User: Here are a phosphotransferase from Hyphomicrobiales, possibly just one domain of it, and a 73-residue minibinder.

Target: MLTFVEGESPHPYPWIDDALPMVGAILRDLHRATATFVPPMDATWRPWFGRKLGRASTIGHCDTGAWNIIAQQGMPVALIDWEEAGPVDPIVEVAQACWLNALLFDDDLAEKLGLGSVEARGRQVRMLLDGYELPHIKRVGFMGMVRDFAVLNAANEISSNLARRDTDPAGLLEAVIWRARSAGWLVKHHDTLDRIVAGVS

Starting binder: MELRQEGDRLILEAENATAQELAEALFLAPYLRRKYEEEGYDFRAERSVAVFELKGRFSLRKTFSITRRRRRR

The two are predicted to dock like this:
Amino acid sequence: MLTFVEGESPHPYPWIDDALPMVGAILRDLHRATATFVPPMDATWRPWFGRKLGRASTIGHCDTGAWNIIAQQGMPVALIDWEEAGPVDPIVEVAQACWLNALLFDDDLAEKLGLGSVEARGRQVRMLLDGYELPHIKRVGFMGMVRDFAVLNAANEISSNLARRDTDPAGLLEAVIWRARSAGWLVKHHDTLDRIVAGVS
Amino acid sequence: MELRQEGDRLILEAENATAQELAEALFLAPYLRRKYEEEGYDFRAERSVAVFELKGRFSLRKTFSITRRRRRR
């Protein structure tokens, strides 16, 4: 009996701020290392809507929510559940990770989970991007990419779950609701988030 | 990188793997799926873990279940 990795995800609760640069650094290292990977001719990947976004130039995890990150003492040490892994535009995966690790969820979830202010969570996005070493020029419009990803993810939850007979309607509804409400929240707070993430000061 | 069978499980392990080797290991799963499904098994990925280590290295464990497929009627 072997324990491969010890620790647990902080999900559903927020990361400590210092963890966000480490999440970014992990993705940076993954994307840089796989940028030159040439898949075998007969390679296949699990279908995922995000592969169609942008230009898939790296291999990513593609499901980088906090629930798939194991932490020790509040710091990320491992990614689990690589079933979605495959080709992805690195900026798309970074957008997903920022959405899901800075917990850019609506006010009801924020109150329930004790999340920080809009501004505090925007700063967590910036910290993740700092750890990823995303160039400043690429931060222009980045929060719009996060919003658009959340919209498309909500839509994909509908399409994917209607095609699968093993998802009960209550679970589907819940999955769509929080994603759609988050997308609305991102629209509502776009100017604030954009200023924090894309602004120099 | 080591592939072994323990009963109804296949276990793929590597220590100190590069991210490129991790990507190659992730590709191996579709090949194994095709092989086992052609031999009459249901193939399902169960758990995949990559631990981040110094200098961009990973330790990997992927587990799959392989069970005899029920015959079609």

Which part of the target is in play?

Expert: The site spans a helical stretch from Ile26 to Thr34, strand residues Ile59 and Val77 to Ile80, and loops around Leu2 to Val5, Phe37 to Arg46 and Asp81 to Glu83. Every structure and outcome here is computed rather than measured, with binding judged by a model's interface score.

User: What does A50E do to the starting binder?

Expert: Ala50 sits in the binder's third strand, with no dependable contacts because the starting design has no reliable pose. Computed binding is essentially unchanged. Glu50 is modelled against the target's Trp82, but the edit is not kept.

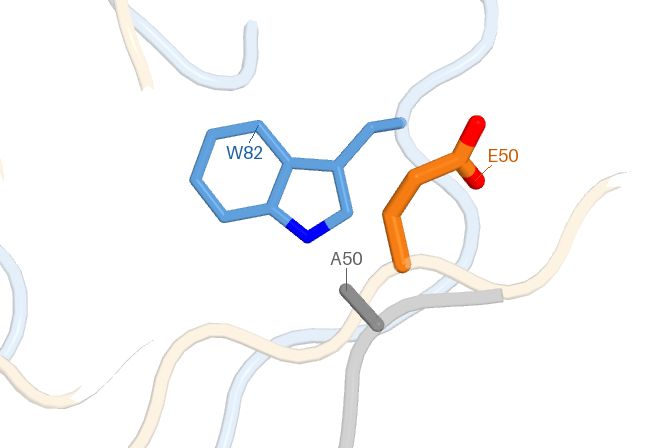
A50E near the target's Trp82, with the old binder laid onto the new pose, the old side chain gray, the new one orange and target residues blue. Each close-up shows one of several predicted models, with close polar atoms joined by dashes; only those that persist from model to model count as bonds in the text.

User: And F27W+V51A?

Expert: Phe27 is in the binder's first helix and Val51 in its third strand, neither with a settled partner. The variant scores level with the start. Trp27 lies against the target's Phe37, Pro40 and Trp45, and Ala51 against its Val5, but these nonpolar contacts bring no predicted gain.

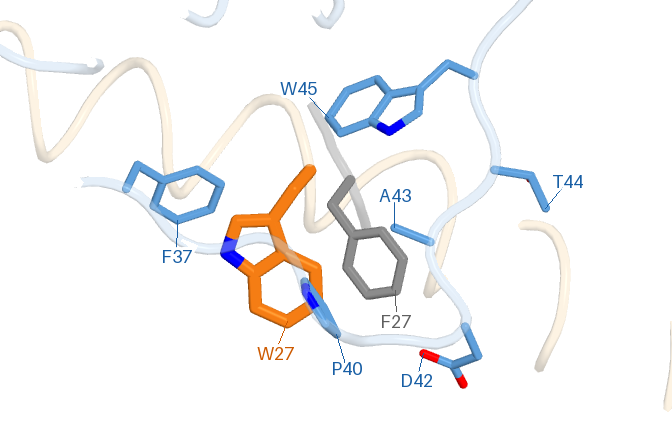
F27W with the target's Phe37, Pro40 and Trp45 among the residues drawn.

User: What about Q20L+S48T?

Expert: The binder's Gln20, in the first helix, and Ser48, in the third strand, also lack defined contacts. This pair is computed to be unfavorable. The pose remains uncertain, so contacts cannot explain the decline, and the start is still the working design.

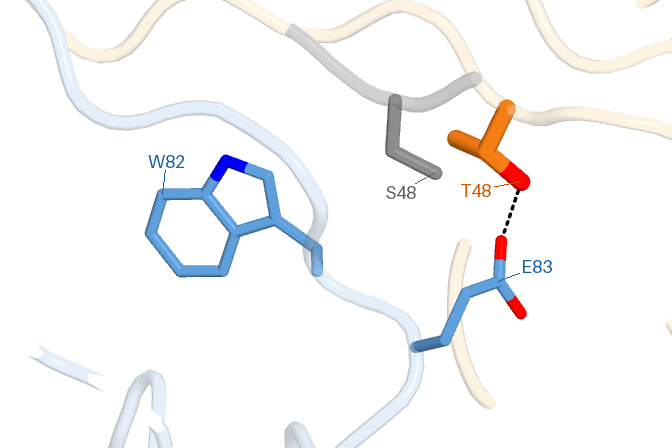
S48T beside the target's Trp82 and Glu83.

User: How does P30E+K62F fare?

Expert: Pro30 belongs to the binder's first helix and Lys62 to its fourth strand, again without established contacts. Computed binding goes up sharply, and this becomes the working design. A pose now emerges with Glu30 against the target's Trp45 and Phe62 against its Trp82. Replacing proline may steady the helix, while a phenyl ring probably suits tryptophan better than a charged lysine does. The edits come together, so neither gets sole credit.

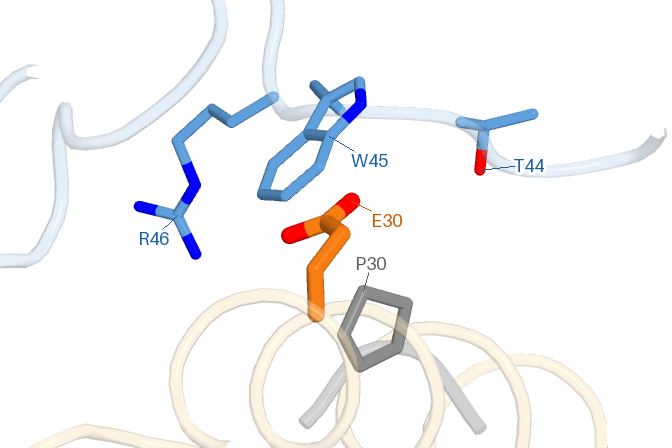
P30E with the target's Thr44, Trp45 and Arg46.

User: What happens with A50V?

Expert: The binder's Ala50 now makes a backbone hydrogen bond with the target's Leu79 and touches its Trp82. The edit is predicted to improve binding and is carried forward. Valine keeps both contacts; its branched side chain favors strands and may fill the space beside Trp82 better.

Elsewhere, the binder's Leu26 shifts from the target's Ala85 to Ile59, its Phe27 reaches the target's Phe37, and its Glu30 hydrogen-bonds to the backbone of the target's Arg46. The binder's Gln20 and Leu22 lose touch with the target's Phe37 and Trp82, respectively.

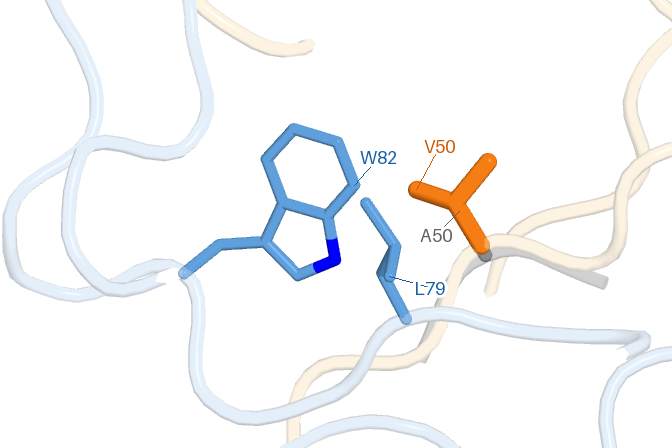
A50V next to the target's Leu79 and Trp82.

User: What of F52L+L60I?

Expert: Phe52, in the binder's third strand, nestles among the target's Ile26, Leu30, Leu79 and Trp82 and pairs its backbone with Val77. Leu60, in the binder's fourth strand, has no lasting contact. The variant is inferior by the score and is dropped.

Leu52 keeps the backbone bond but trades the target's Leu30 and Trp82 for Pro76, Val77 and Ala78, while Ile60 grazes the target's Phe4. The binder's Phe58 and Phe62 also lose their contacts. Leucine may fill this hydrophobic pocket less well, though L60I could contribute.

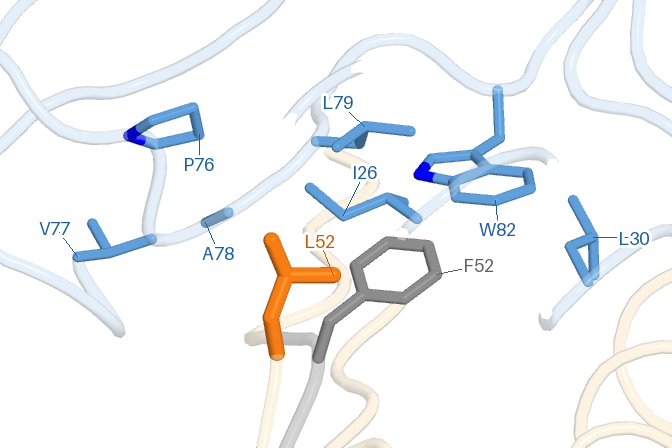
F52L among target residues including Ile26, Leu30, Leu79 and Trp82.

User: Does E15D change anything?

Expert: Glu15, in a binder loop, rests on the target's Leu2. Computed binding holds steady. The shorter aspartate loses that contact, which suggests it contributes little, and the working design stays.

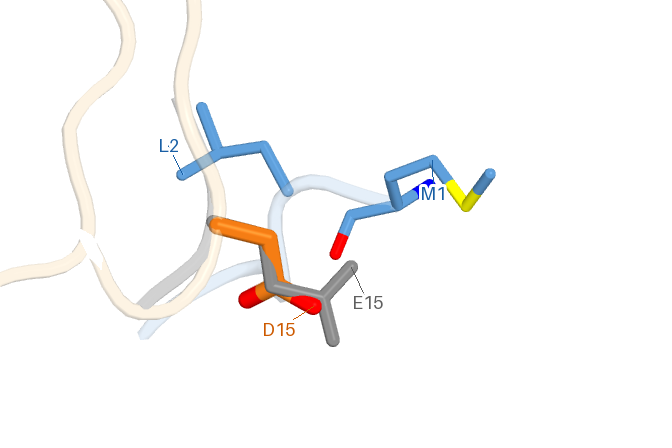
E15D near the target's Met1 and Leu2.

User: And A23Q?

Expert: Ala23, in the binder's first helix, touches the target's Thr34 and Phe37. The edit is computed to be neutral and is not adopted. Gln23 keeps Phe37 and replaces the Thr34 contact with a hydrogen bond to the backbone of the target's Ala33. Neighboring contacts shuffle, and the gains and losses may cancel.

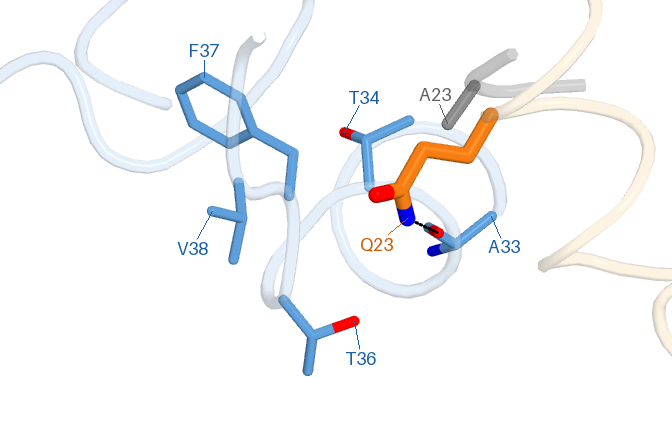
A23Q with the target's Ala33, Thr34 and Phe37 among the residues shown.

User: What does A23G+F58A do?

Expert: The binder's Ala23 meets the target's Thr34 and Phe37, and Phe58, in the binder's fourth strand, lies on the target's Ala33. The variant scores far below the working design. Gly23 only brushes Phe37, and Ala58 has no stable contact. Both edits remove nonpolar surface, and glycine can loosen a helix, but their shares of the loss cannot be separated.

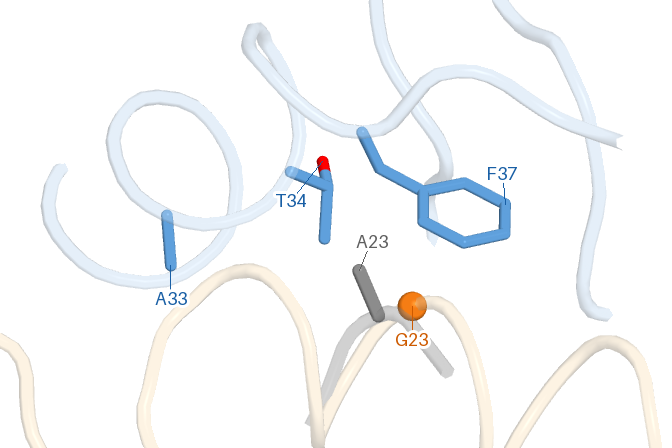
A23G facing the target's Ala33, Thr34 and Phe37.

User: How about Y31W?

Expert: Tyr31 is in the binder's first helix and makes no persistent target contact. Predicted binding stays about the same. Tryptophan finds no partner either, so the larger ring seems to offer nothing and is not kept.

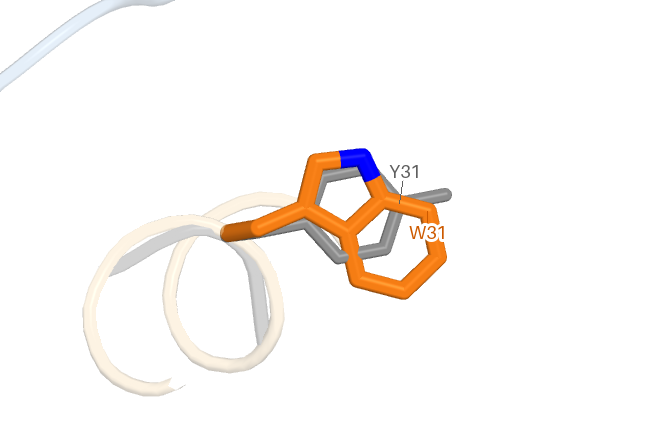
Y31W, with no target residue close enough to be drawn.

User: What comes of S48R?

Expert: The binder's Ser48 pairs backbone to backbone with the target's Asp81, hydrogen-bonds additionally to the backbones of Asp81 and Trp82, and touches Trp82. Computed binding goes down steeply, so serine stays.

Arg48 retains the pairing and both Trp82 interactions but loses the extra bond to Asp81. The binder's Ala23, Ala45 and Phe52 also part from the target's Thr34, Glu83 and Trp82, respectively. Despite the acidic target residues nearby, a small hydroxyl probably fits this spot better than a long, positive side chain.

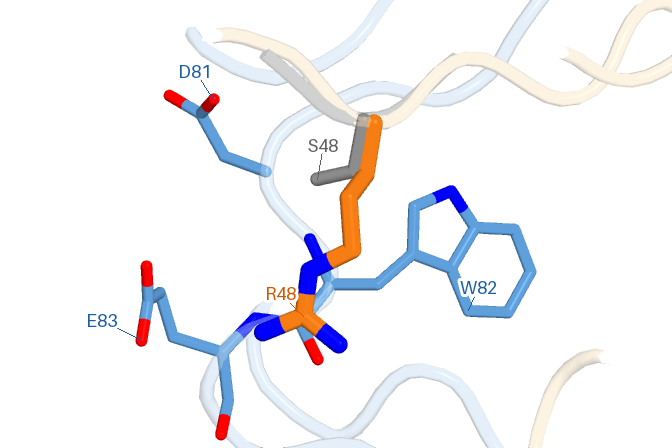
S48R beside the target's Asp81, Trp82 and Glu83.

User: And E15R?

Expert: The binder's Glu15 leans on the target's Leu2. Reversing its charge leaves computed binding much as it is. Arg15 touches the target's Phe4 instead, and the binder's Val49 picks up the target's Val5. This loop position appears indifferent to charge, and the glutamate remains.

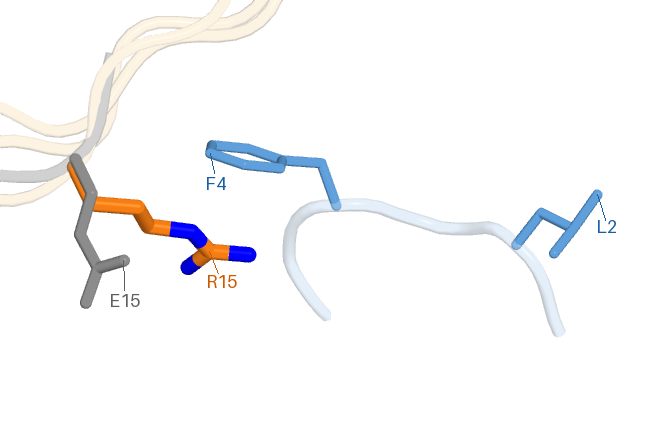
E15R with the target's Leu2 and Phe4.

User: What does the model make of V50F+F52V?

Expert: The binder's Val50 and Phe52 pair with the backbones of the target's Leu79 and Val77. Both touch its Trp82, and Phe52 also reaches its Ile26, Leu30 and Leu79. The swap is predicted to impair binding severely and is discarded. No reliable pose survives. Composition is unchanged, so placement evidently matters: a ring at 50 may crowd the interface, valine at 52 may underfill the pocket, or both.

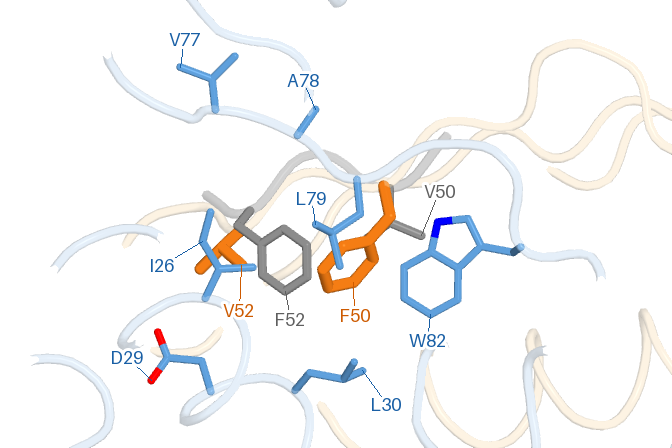
V50F+F52V with target residues including Ile26, Leu30, Val77, Leu79 and Trp82.

User: What about N16D?

Expert: Asn16 sits in a binder loop without a regular target partner. The variant scores on a par with the working design, which stands. Asp16 makes no steady contact either, so the added charge presumably has little to act on.

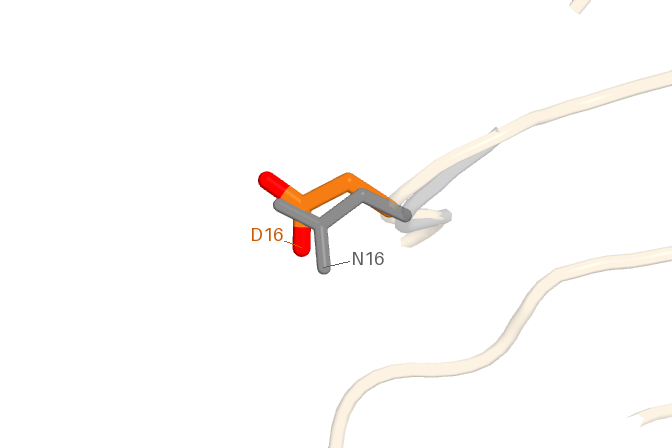
N16D, with no target residue near enough to appear.

User: How does F27E+E30P come out?

Expert: The binder's Phe27 covers the target's Phe37, Pro40, Ala43 and Trp45. Its Glu30 touches the target's Trp45 and hydrogen-bonds to the Arg46 backbone. The pair makes little difference to predicted binding and is not retained.

Glu27 contacts the target's Phe37 and Ile59, and Pro30 its Ala43 and Trp45. The binder's Arg34 gains a hydrogen bond to the backbone of the target's Asp42, while its Ala23 and Glu24 leave the target's Phe37. Tolerating proline again hints that K62F matters more in the earlier gain, though no variant tests it alone.

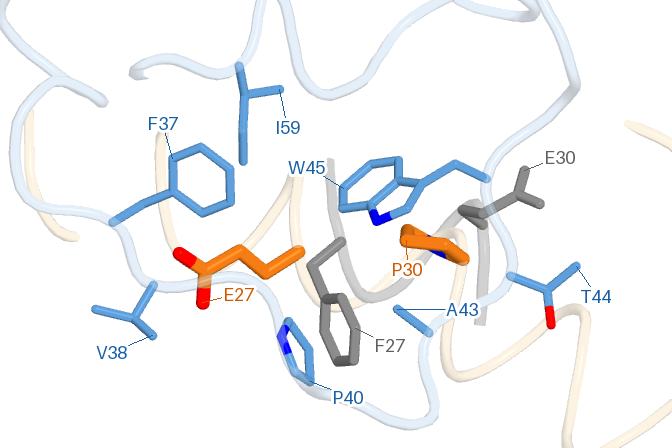
F27E+E30P with target residues including Phe37, Ala43, Trp45 and Ile59.

User: And A23T?

Expert: The binder's Ala23 sits against the target's Thr34 and Phe37. By the score, threonine is neither superior nor inferior, so alanine stays. Like glutamine, Thr23 keeps Phe37 and hydrogen-bonds to the backbone of the target's Ala33. That gain may be offset as the binder's Glu30 loses its bond to the target's Arg46 and its Phe52 leaves the target's Trp82.

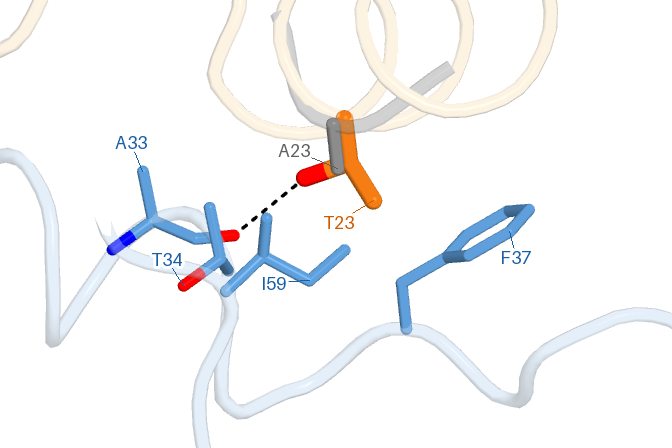
A23T with the target's Ala33, Thr34, Phe37 and Ile59.

User: What does L22K do?

Expert: Leu22, in the binder's first helix, only skims the target's Leu30 and Ala33. The edit is computed to be strongly unfavorable and is not kept. The binder no longer has a dependable pose. Such light contacts hardly explain that; lysine may put a charge in a nonpolar space or disturb the binder's own core.

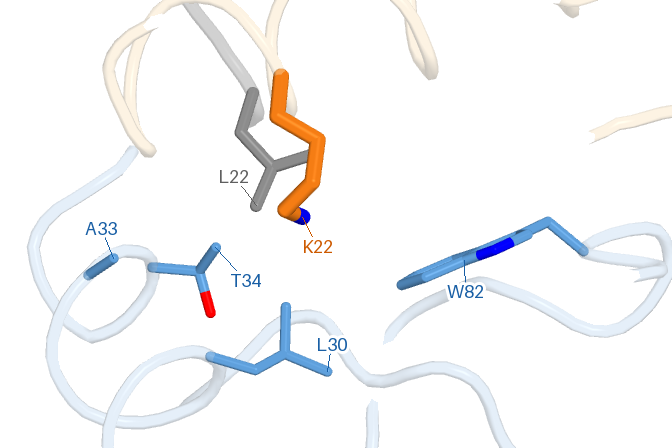
L22K near the target's Leu30, Ala33, Thr34 and Trp82.

User: Which design comes out best overall?

Expert: The one carrying P30E+A50V+K62F, which scores far above the start and has a confidently predicted interface.

Its sequence: MELRQEGDRLILEAENATAQELAEALFLAEYLRRKYEEEGYDFRAERSVVVFELKGRFSLRFTFSITRRRRRR

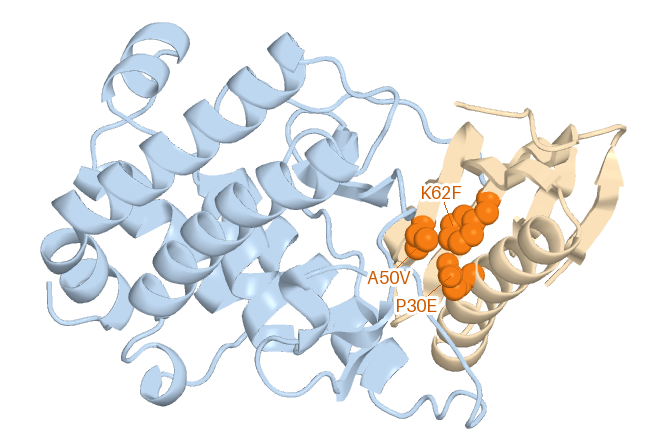
The whole final complex, with the target pale blue, the binder pale orange and side chains that differ from the start as orange spheres.

User: So what does this target want from a binder?

Expert: The predictions favor a strand that pairs with the target's Val77, Leu79 and Asp81 through binder positions 52, 50 and 48, with close packing around the target's Trp82. That means a small serine at 48, a compact, branched valine at 50, and phenylalanine at 52 and 62, although the evidence for those rings comes from paired edits.

Alongside, the binder's first helix covers the target's Ala33, Phe37 and Trp45, with Phe58 also reaching Ala33. Leucine is favored over lysine at binder position 22, while 23 accepts alanine, glutamine or threonine. Positions 15, 16 and 31 tolerate the changes tried, as do 27 and 30 together.

The predictions argue against arginine at 48, a positive charge at 22, swapping the side chains at 50 and 52, and trimming 23 and 58 together. They also suggest that an extra contact or hydrogen bond is not enough in itself to improve binding.